Mutating a minibinder against N5-carboxyaminoimidazole ribonucleotide mutase

The target was a bacterial N5-carboxyaminoimidazole ribonucleotide mutase.

Target sequence: MKFVSIIVGSKTNYTIMSECAEILEKFGVPYELIISSALRSPERTTSYIKEAELKGAQVFIAGAGMAAHLAGLLAATTIKPVVGVPMETGPLKGEDALLSTVMMPAGMPIGTVAIGSTGAVNAAYLAIQILALQDDELRVKLQEDRISKAKKVELDSSRVEVFL

Starting binder: SKAEKKLKTRIAAYRIYRYLFAHHLEILKKYRALNPDKEKGYSEVIDMTEEEIRLLDKKLESAGKAAEDLEKEILKFD

The two are predicted to dock like this:
């Protein structure tokens, strides 16, 4: 079964990353959401990544705190796409995680999205877009979602627009 | 063996982390210099990253010794 793996390093990041899971549920995309400390449990984390790949994981989404170590381990260990969501934590409010995920060494990229909740949502959409390349039902759902959003903008604009 | 495989996995993970921490440390130092109004925040993250590298070096030293001990035990049966 093809699915998306969501990994967070601690419980403090779970609430934000649950927003990622909610988007995947909206589109009917199977997912796993796990908590694993890459630094404190490197063997457990590495074993999970390999088992997830064997089970059908297609995209890994990492909620990444200071220095983004979890996302880095993912990117170095799997060739599946890795999406990094920088967490708004620590003295730099996520700027360090943003830099760490964006500035990965050549050949081991992380697809970095926005810091925090916006990033968690956009990570889910990016994962769905990747899956939709070979899933016409998901492609149609994404197109319908875009149409729905476009209609909402048109409706809101017509209520506030001023014409001469 | 299973024990040897687990130990090799641990060493590989620590080496990847050490490489990434060292890489990120250089980036953080560059951006500290570019952002003098955020120097304190960058310095705190840099100090934390340096401490993690020191801890990883200790873990790699311990794992390296364990790997040597396992290799010596295997050779005793040759």
């Amino acid at each position: 079964m093809k699915f998306v793996s969501i990994i967070v390093g601690s419980k403090t990041n779970y609430t934000i990353m649950s927003e990622c899971a909610e988007i995947l549920e909206k589109f009917g995309v199977p997912y796993e959401l796990i908590i694993s400390s890459a630094l404190r449990s490197p063997e457990r984390t590495t074993s999970y990544i390999k088992e997830a790949e064997l089970k059908g994981a297609q995209v890994f989404i990492a909620g990444a705190g200071m220095a983004a170590h979890l996302a880095g381990l993912l990117a170095a260990t799997t060739i599946k796409p890795v999406v990094g969501v920088p967490m708004e934590t620590g003295p730099l409010k996520g700027e360090d995680a943003l830099l760490s995920t964006v500035m990965m060494p050549a050949g081991m990229p992380i697809g970095t999205v926005a810091i925090g909740s916006t990033g968690a949502v956009n990570a889910a959409y990016l994962a769905i877009q990747i899956l939709a390349l070979q899933d016409d039902e998901l492609r149609v759902k994404l197109q319908e979602d875009r149409i729905s959003k476009a209609k909402k903008v048109e409706l809101d604009s017509s209520r506030v627009e001023v014409f001469l | 063996s299973k024990a040897e495989k687990k130990l090799k996995t641990r060493i590989a993970a620590y080496r990847i982390y050490r490489y990434l921490f060292a890489h990120h440390l250089e980036i953080l130092k560059k951006y500290r210099a570019l952002n003098p109004d955020k120097e304190k925040g960058y310095s705190e993250v840099i100090d934390m990253t340096e401490e993690e590298i020191r801890l990883l070096d200790k873990k790699l030293e311990s794992a390296g010794k364990a790997a040597e001990d396992l290799e010596k035990e295997i050779l005793k049966f040759d």

Nobody measured binding here; every structure and outcome was a computed prediction.

We began with R10K and Y17L in the binder's first helix, and in silico, affinity improved over the starting design. Arg10 had formed a salt bridge with the target's Glu43, whereas lysine only grazed Pro42, and the binder's Lys6 and Thr9 met Glu43 instead. Leu17 gave up the tyrosine's hydrogen bond to the backbone of target Ala38, kept Ala38 and Leu39 as neighbours, and traded Leu73 for His69. A compact hydrophobe may have suited that largely nonpolar patch, though either mutation could have been responsible. Both entered the baseline, our running best.

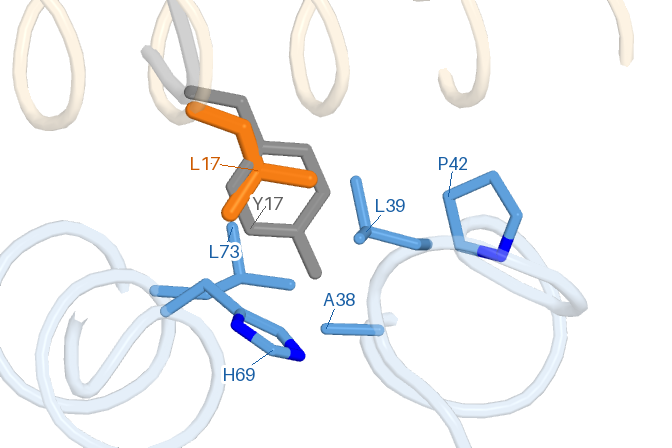
Y17L is shown with the old side chain in gray, the new one in orange, and target residues, including Ala38, Leu39 and His69, in blue. Throughout, dashed lines are the polar contacts of just the one model drawn; the discussion ignores those that don't recur across predictions.

With I16M and L56V in round two, predicted binding held steady. Methionine covered the target's Leu73 and Ala76 as isoleucine had, while the shorter valine in the second helix nearly lost target Leu39. These modest hydrophobic swaps seemed tolerable, but we kept the baseline.

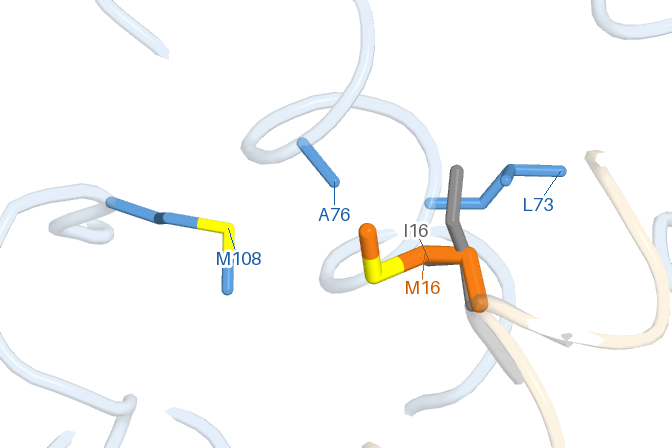
I16M is shown beside target Leu73 and Ala76.

Round three tried T9P and K38L, which seemed to hurt binding in the model. Thr9 had rested against the target's Glu43 and Thr46; proline hardly reached Thr46 and may have strained the first helix. In the binder's loop, leucine could not replace Lys38's salt bridge to target Glu95. Neither was kept.

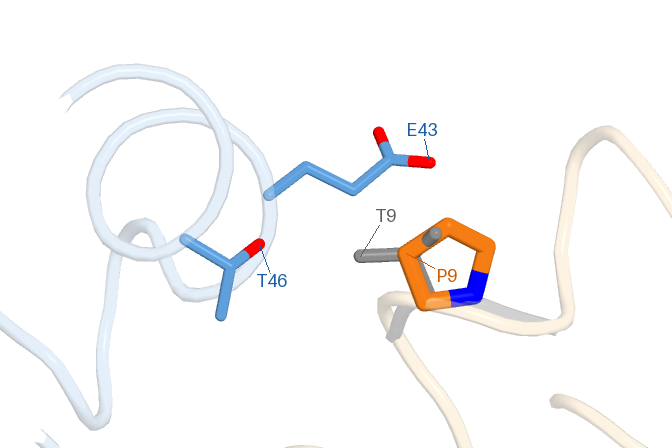
T9P is shown near target Glu43 and Thr46.

The next variant, L28K with E44I, was predicted to be just as able to bind. Lys28 only brushed the target's Asp96, which leucine had lain against, and formed no salt bridge despite its charge. Ile44 met target Pro91 just as glutamate had. The baseline stood.

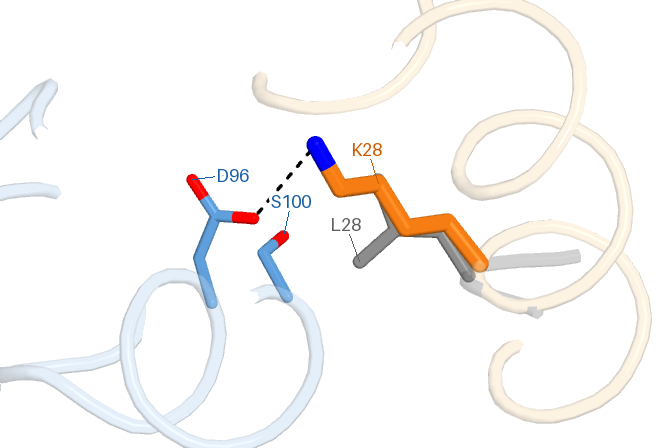
L28K is shown near target Asp96 and Ser100.

Then came E52H and K59Y in the second helix, and computed binding improved. Glu52 had scarcely reached the target's Leu39, but histidine settled against it. Tyr59 lost the lysine's hydrogen bond to the Leu39 backbone and found no lasting partner, while the binder's Tyr14 took up a bond to that backbone and touched the side chain too. That rearrangement around an exposed hydrophobe may have helped. Both mutations were carried forward.

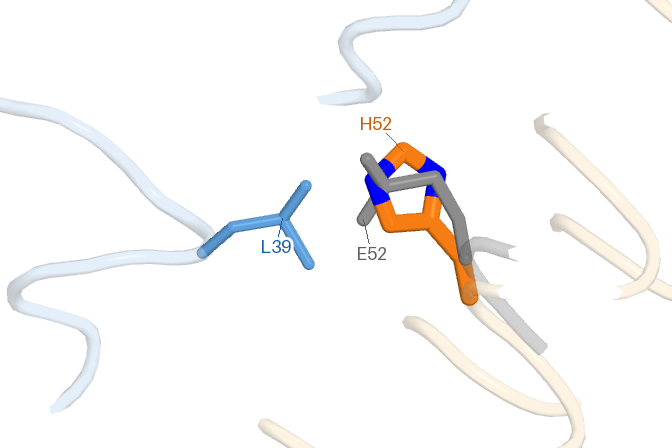
E52H is shown beside target Leu39.

For Y19R and F21Y in round six, the prediction was no change in binding. Arginine abandoned Tyr19's contacts with the target's Pro105 and Met108, and Tyr21 kept target His69 but lost Leu39. Those contacts were perhaps dispensable. We stayed with the baseline.

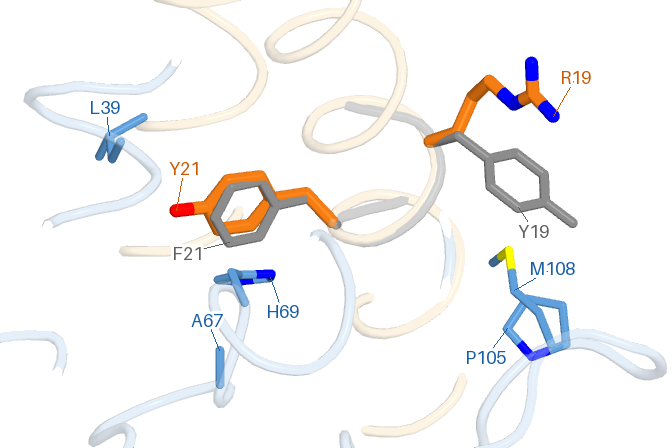
F21Y and Y19R are shown with target Leu39, His69, Pro105 and Met108.

Round seven introduced A13R and L28F, and modelled affinity declined relative to the baseline. Ala13 had touched only the target's Pro42; arginine also reached Leu73 and hydrogen-bonded to Thr46. Phe28 lay against target Asp96 and Leu99, more than leucine had managed. However, the binder's Thr9 lost target Thr46 and its Ile16 lost Ala76, so the added bulk may have disturbed the seating of the first helix. Both were dropped.

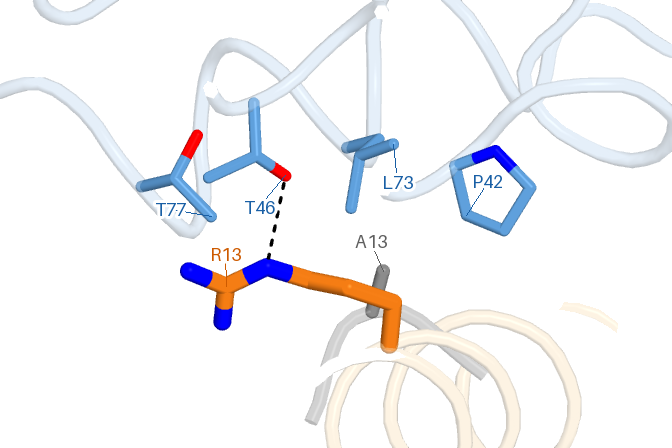
A13R is shown among target Pro42, Thr46 and Leu73.

With Y14H and E44I, predicted binding weakened, and the baseline stayed. Histidine kept the target's Pro42 but lost both the Leu39 contact and the backbone hydrogen bond, presumably for lack of reach. Ile44 again met target Pro91. Since E44I had been part of a neutral pair earlier, Y14H was the likelier culprit.

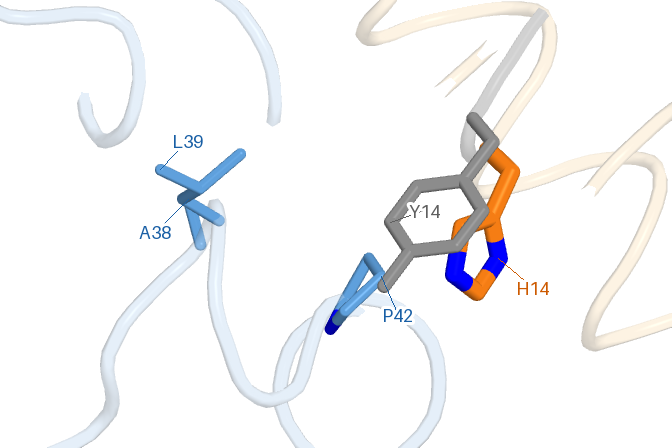
Y14H is shown near target Leu39 and Pro42.

Round nine paired Y14I with H24R, which appeared to hurt modelled binding. Isoleucine likewise kept target Pro42 and lost Leu39. His24 had touched the target's Ser100, and arginine added a salt bridge to Asp96 and hydrogen bonds to Ser100 and the Met66 and Asp96 backbones. Either that network could not make up for the tyrosine, or confining a large charged group carried its own cost. We kept neither.

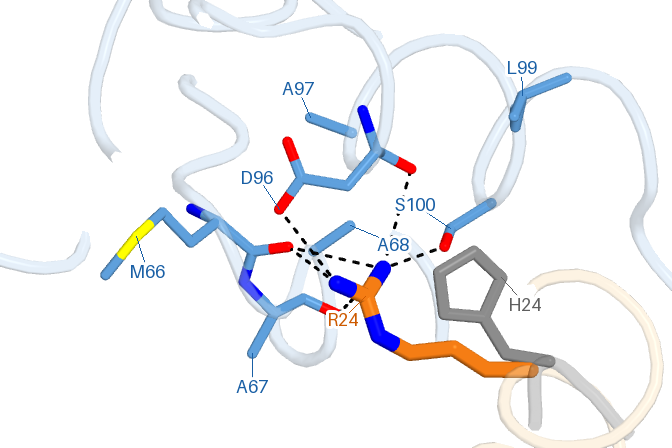
H24R is shown among target Met66, Asp96 and Ser100.

Y31I with Y42F was predicted to leave the binder far less able to bind, and was set aside. Yet Ile31 still met the target's Leu99, and Phe42, in the second helix, still met Leu92 and Leu99. Both tyrosine hydroxyls were gone, but the contacts did not explain so large a drop.

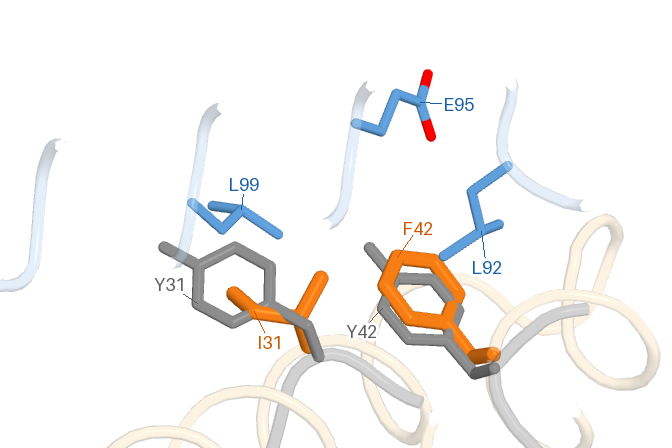
Y42F and Y31I are shown with target Leu92, Glu95 and Leu99.

In round eleven the mutations were T9S and Y42N, and computed binding worsened sharply. Serine made only glancing contact with the target's Glu43 and Thr46, which threonine had leaned on. Asparagine kept target Leu92 but lost Leu99, and a small polar group was probably a poor cover for two leucines. This second large loss involving Tyr42 suggested that both its ring and its hydroxyl might matter. The baseline remained.

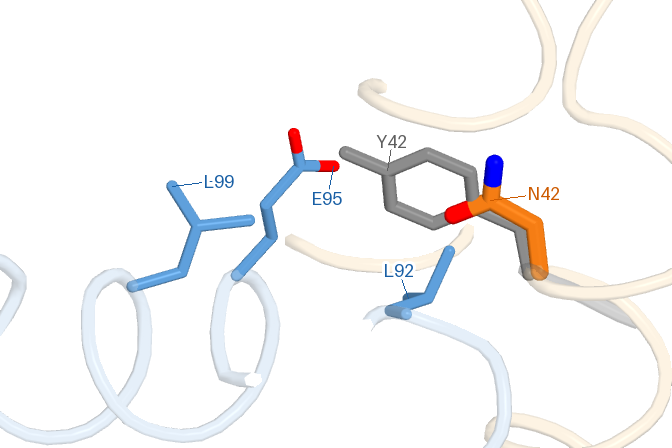
Y42N is shown near target Leu92 and Leu99.

For I16L and L20R, the predicted verdict was much weaker binding, so neither was kept. Leu16 preserved the contacts with the target's Leu73 and Ala76. Leu20, midway along the first helix, had nestled against target Gly72, Met104 and Pro105; arginine kept only Gly72 of these and hydrogen-bonded to Ser100. Putting a charge into that nonpolar site was the more plausible cause.

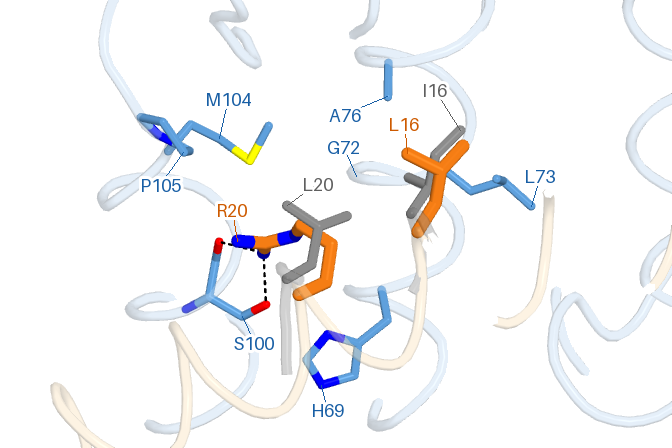
L20R and I16L are shown with target Gly72, Leu73, Ala76, Ser100 and Met104.

Round thirteen brought H52M and A63D, and in silico, affinity rose above the baseline. Methionine touched the target's Leu39 less than histidine had, and loop position 63 had no persistent target contact before or after. Elsewhere, Ile74 in the binder's third helix gained target Leu39 and Arg40, and Ile27 gained Leu99, although a few other contacts lapsed. The benefit may therefore have been indirect. This became the new baseline.

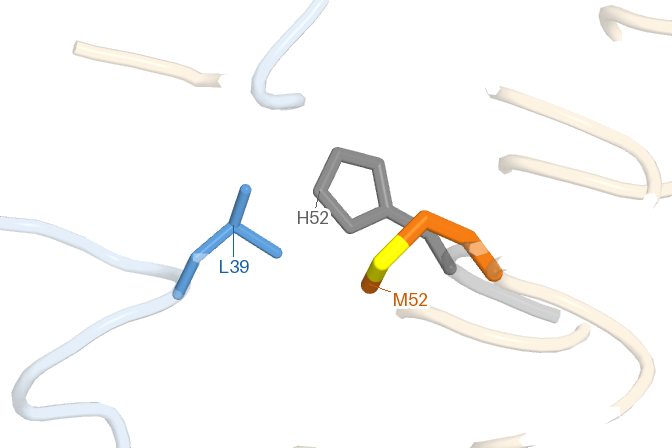
H52M is shown near target Leu39.

With I16R and L20I, predicted binding fell steeply. Arg16 still lay against the target's Leu73 and Ala76, but brought a charge to a hydrophobic surface. Ile20 kept target Gly72 and Met104 and lost His69, which leucine reached in this baseline. The binder's His24 also lost its hydrogen bond to the backbone of target Asp96. Either the charge or the altered branching could have been to blame, and we discarded both.

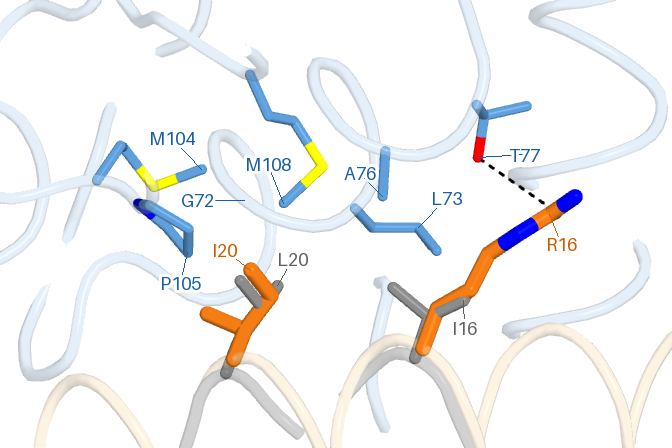
L20I and I16R are shown with target Gly72, Leu73, Ala76 and Met104.

Round fifteen tried L20F and F77E, which seemed to hurt binding badly in the model. Phe20 lost the target's His69 but spread onto Ala76, Pro105 and Met108, and binder His24 again lost its Asp96 bond, so the ring may have been too large. Near the binder's C-terminus, Glu77 exchanged phenylalanine's hydrophobic contact with target Leu39 for a hydrogen bond from its own backbone to Arg40. Neither was retained.

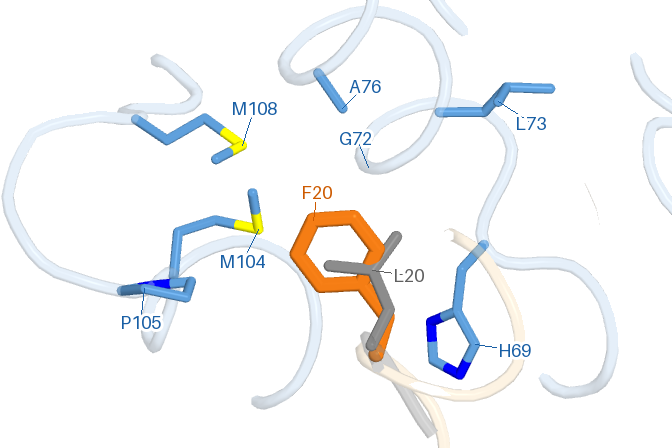
L20F is shown among target Gly72, Ala76, Met104, Pro105 and Met108.

The H24F and A67K variant was expected to be less able to bind than the baseline, which stayed. Phenylalanine kept the target's Leu99 and Ser100 and touched Asp96, but lost His69 and could not hydrogen-bond to the Asp96 backbone as histidine had. Position 67, in the third helix, had no regular target partner either way, which pointed toward position 24.

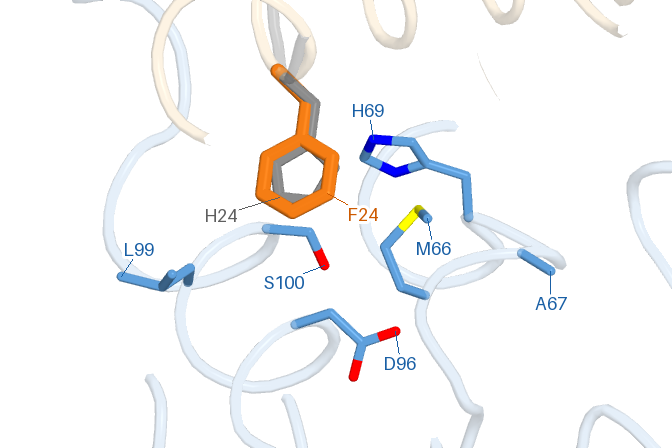
H24F is shown with target His69, Asp96, Leu99 and Ser100.

In round seventeen, with K6E and G41A, computed binding held. Glu6 drew away from the target's Glu43, as like charges would, while alanine's methyl group in the second helix met target Pro91 and Leu92, which glycine had only skimmed. The effects may have been small or may have cancelled, and the baseline was unchanged.

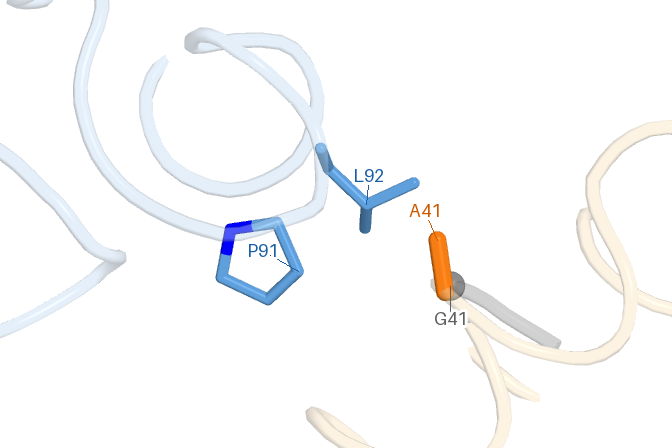
G41A is shown beside target Pro91 and Leu92.

The best design overall thus came from round thirteen and carried R10K, Y17L, E52M, K59Y and A63D. It was predicted to bind far better than the start, with a confidently modelled interface.

Final binder: SKAEKKLKTKIAAYRILRYLFAHHLEILKKYRALNPDKEKGYSEVIDMTEEMIRLLDKYLESDGKAAEDLEKEILKFD

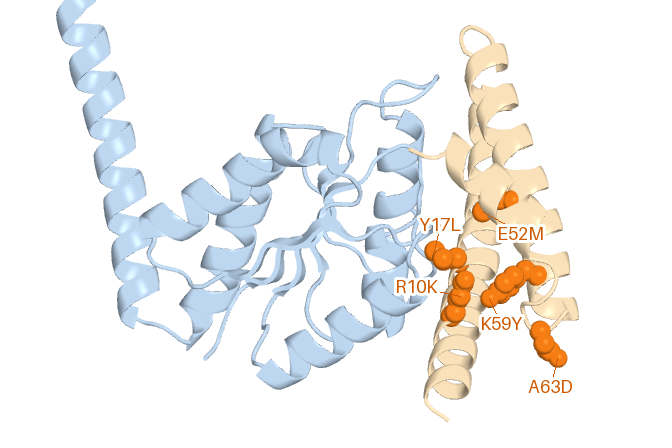
The final complex is shown with the target in pale blue, the binder in pale orange, and side chains that differ from the start as orange spheres.

So what did this target want? Mutations always came in pairs, so these lessons were inferences. The predictions favored uncharged, moderately sized hydrophobes along the binder's first helix: isoleucine or methionine at 16 against target Leu73 and Ala76, leucine at 17 against Ala38 and His69, and especially leucine at 20 against Gly72 and Met104. They favored polar rings that could both make contact and hydrogen-bond: Tyr14 at the backbone of target Leu39, His24 at the Asp96 backbone, and Tyr42, which in the final model touched Leu92 and bonded to Glu95. The favored design also covered target Leu39 with Phe21, Ile74 and Phe77, set Tyr31 against Leu99, and paired Lys38 with Glu95.

The predictions argued against arginine at binder positions 13, 16, 20 and 24, against proline or serine at 9, and against replacing Tyr14, Leu20 or Tyr42. Above all, they favored preserving that fit over adding bulk, since a larger side chain often gained contacts while predicted binding fell.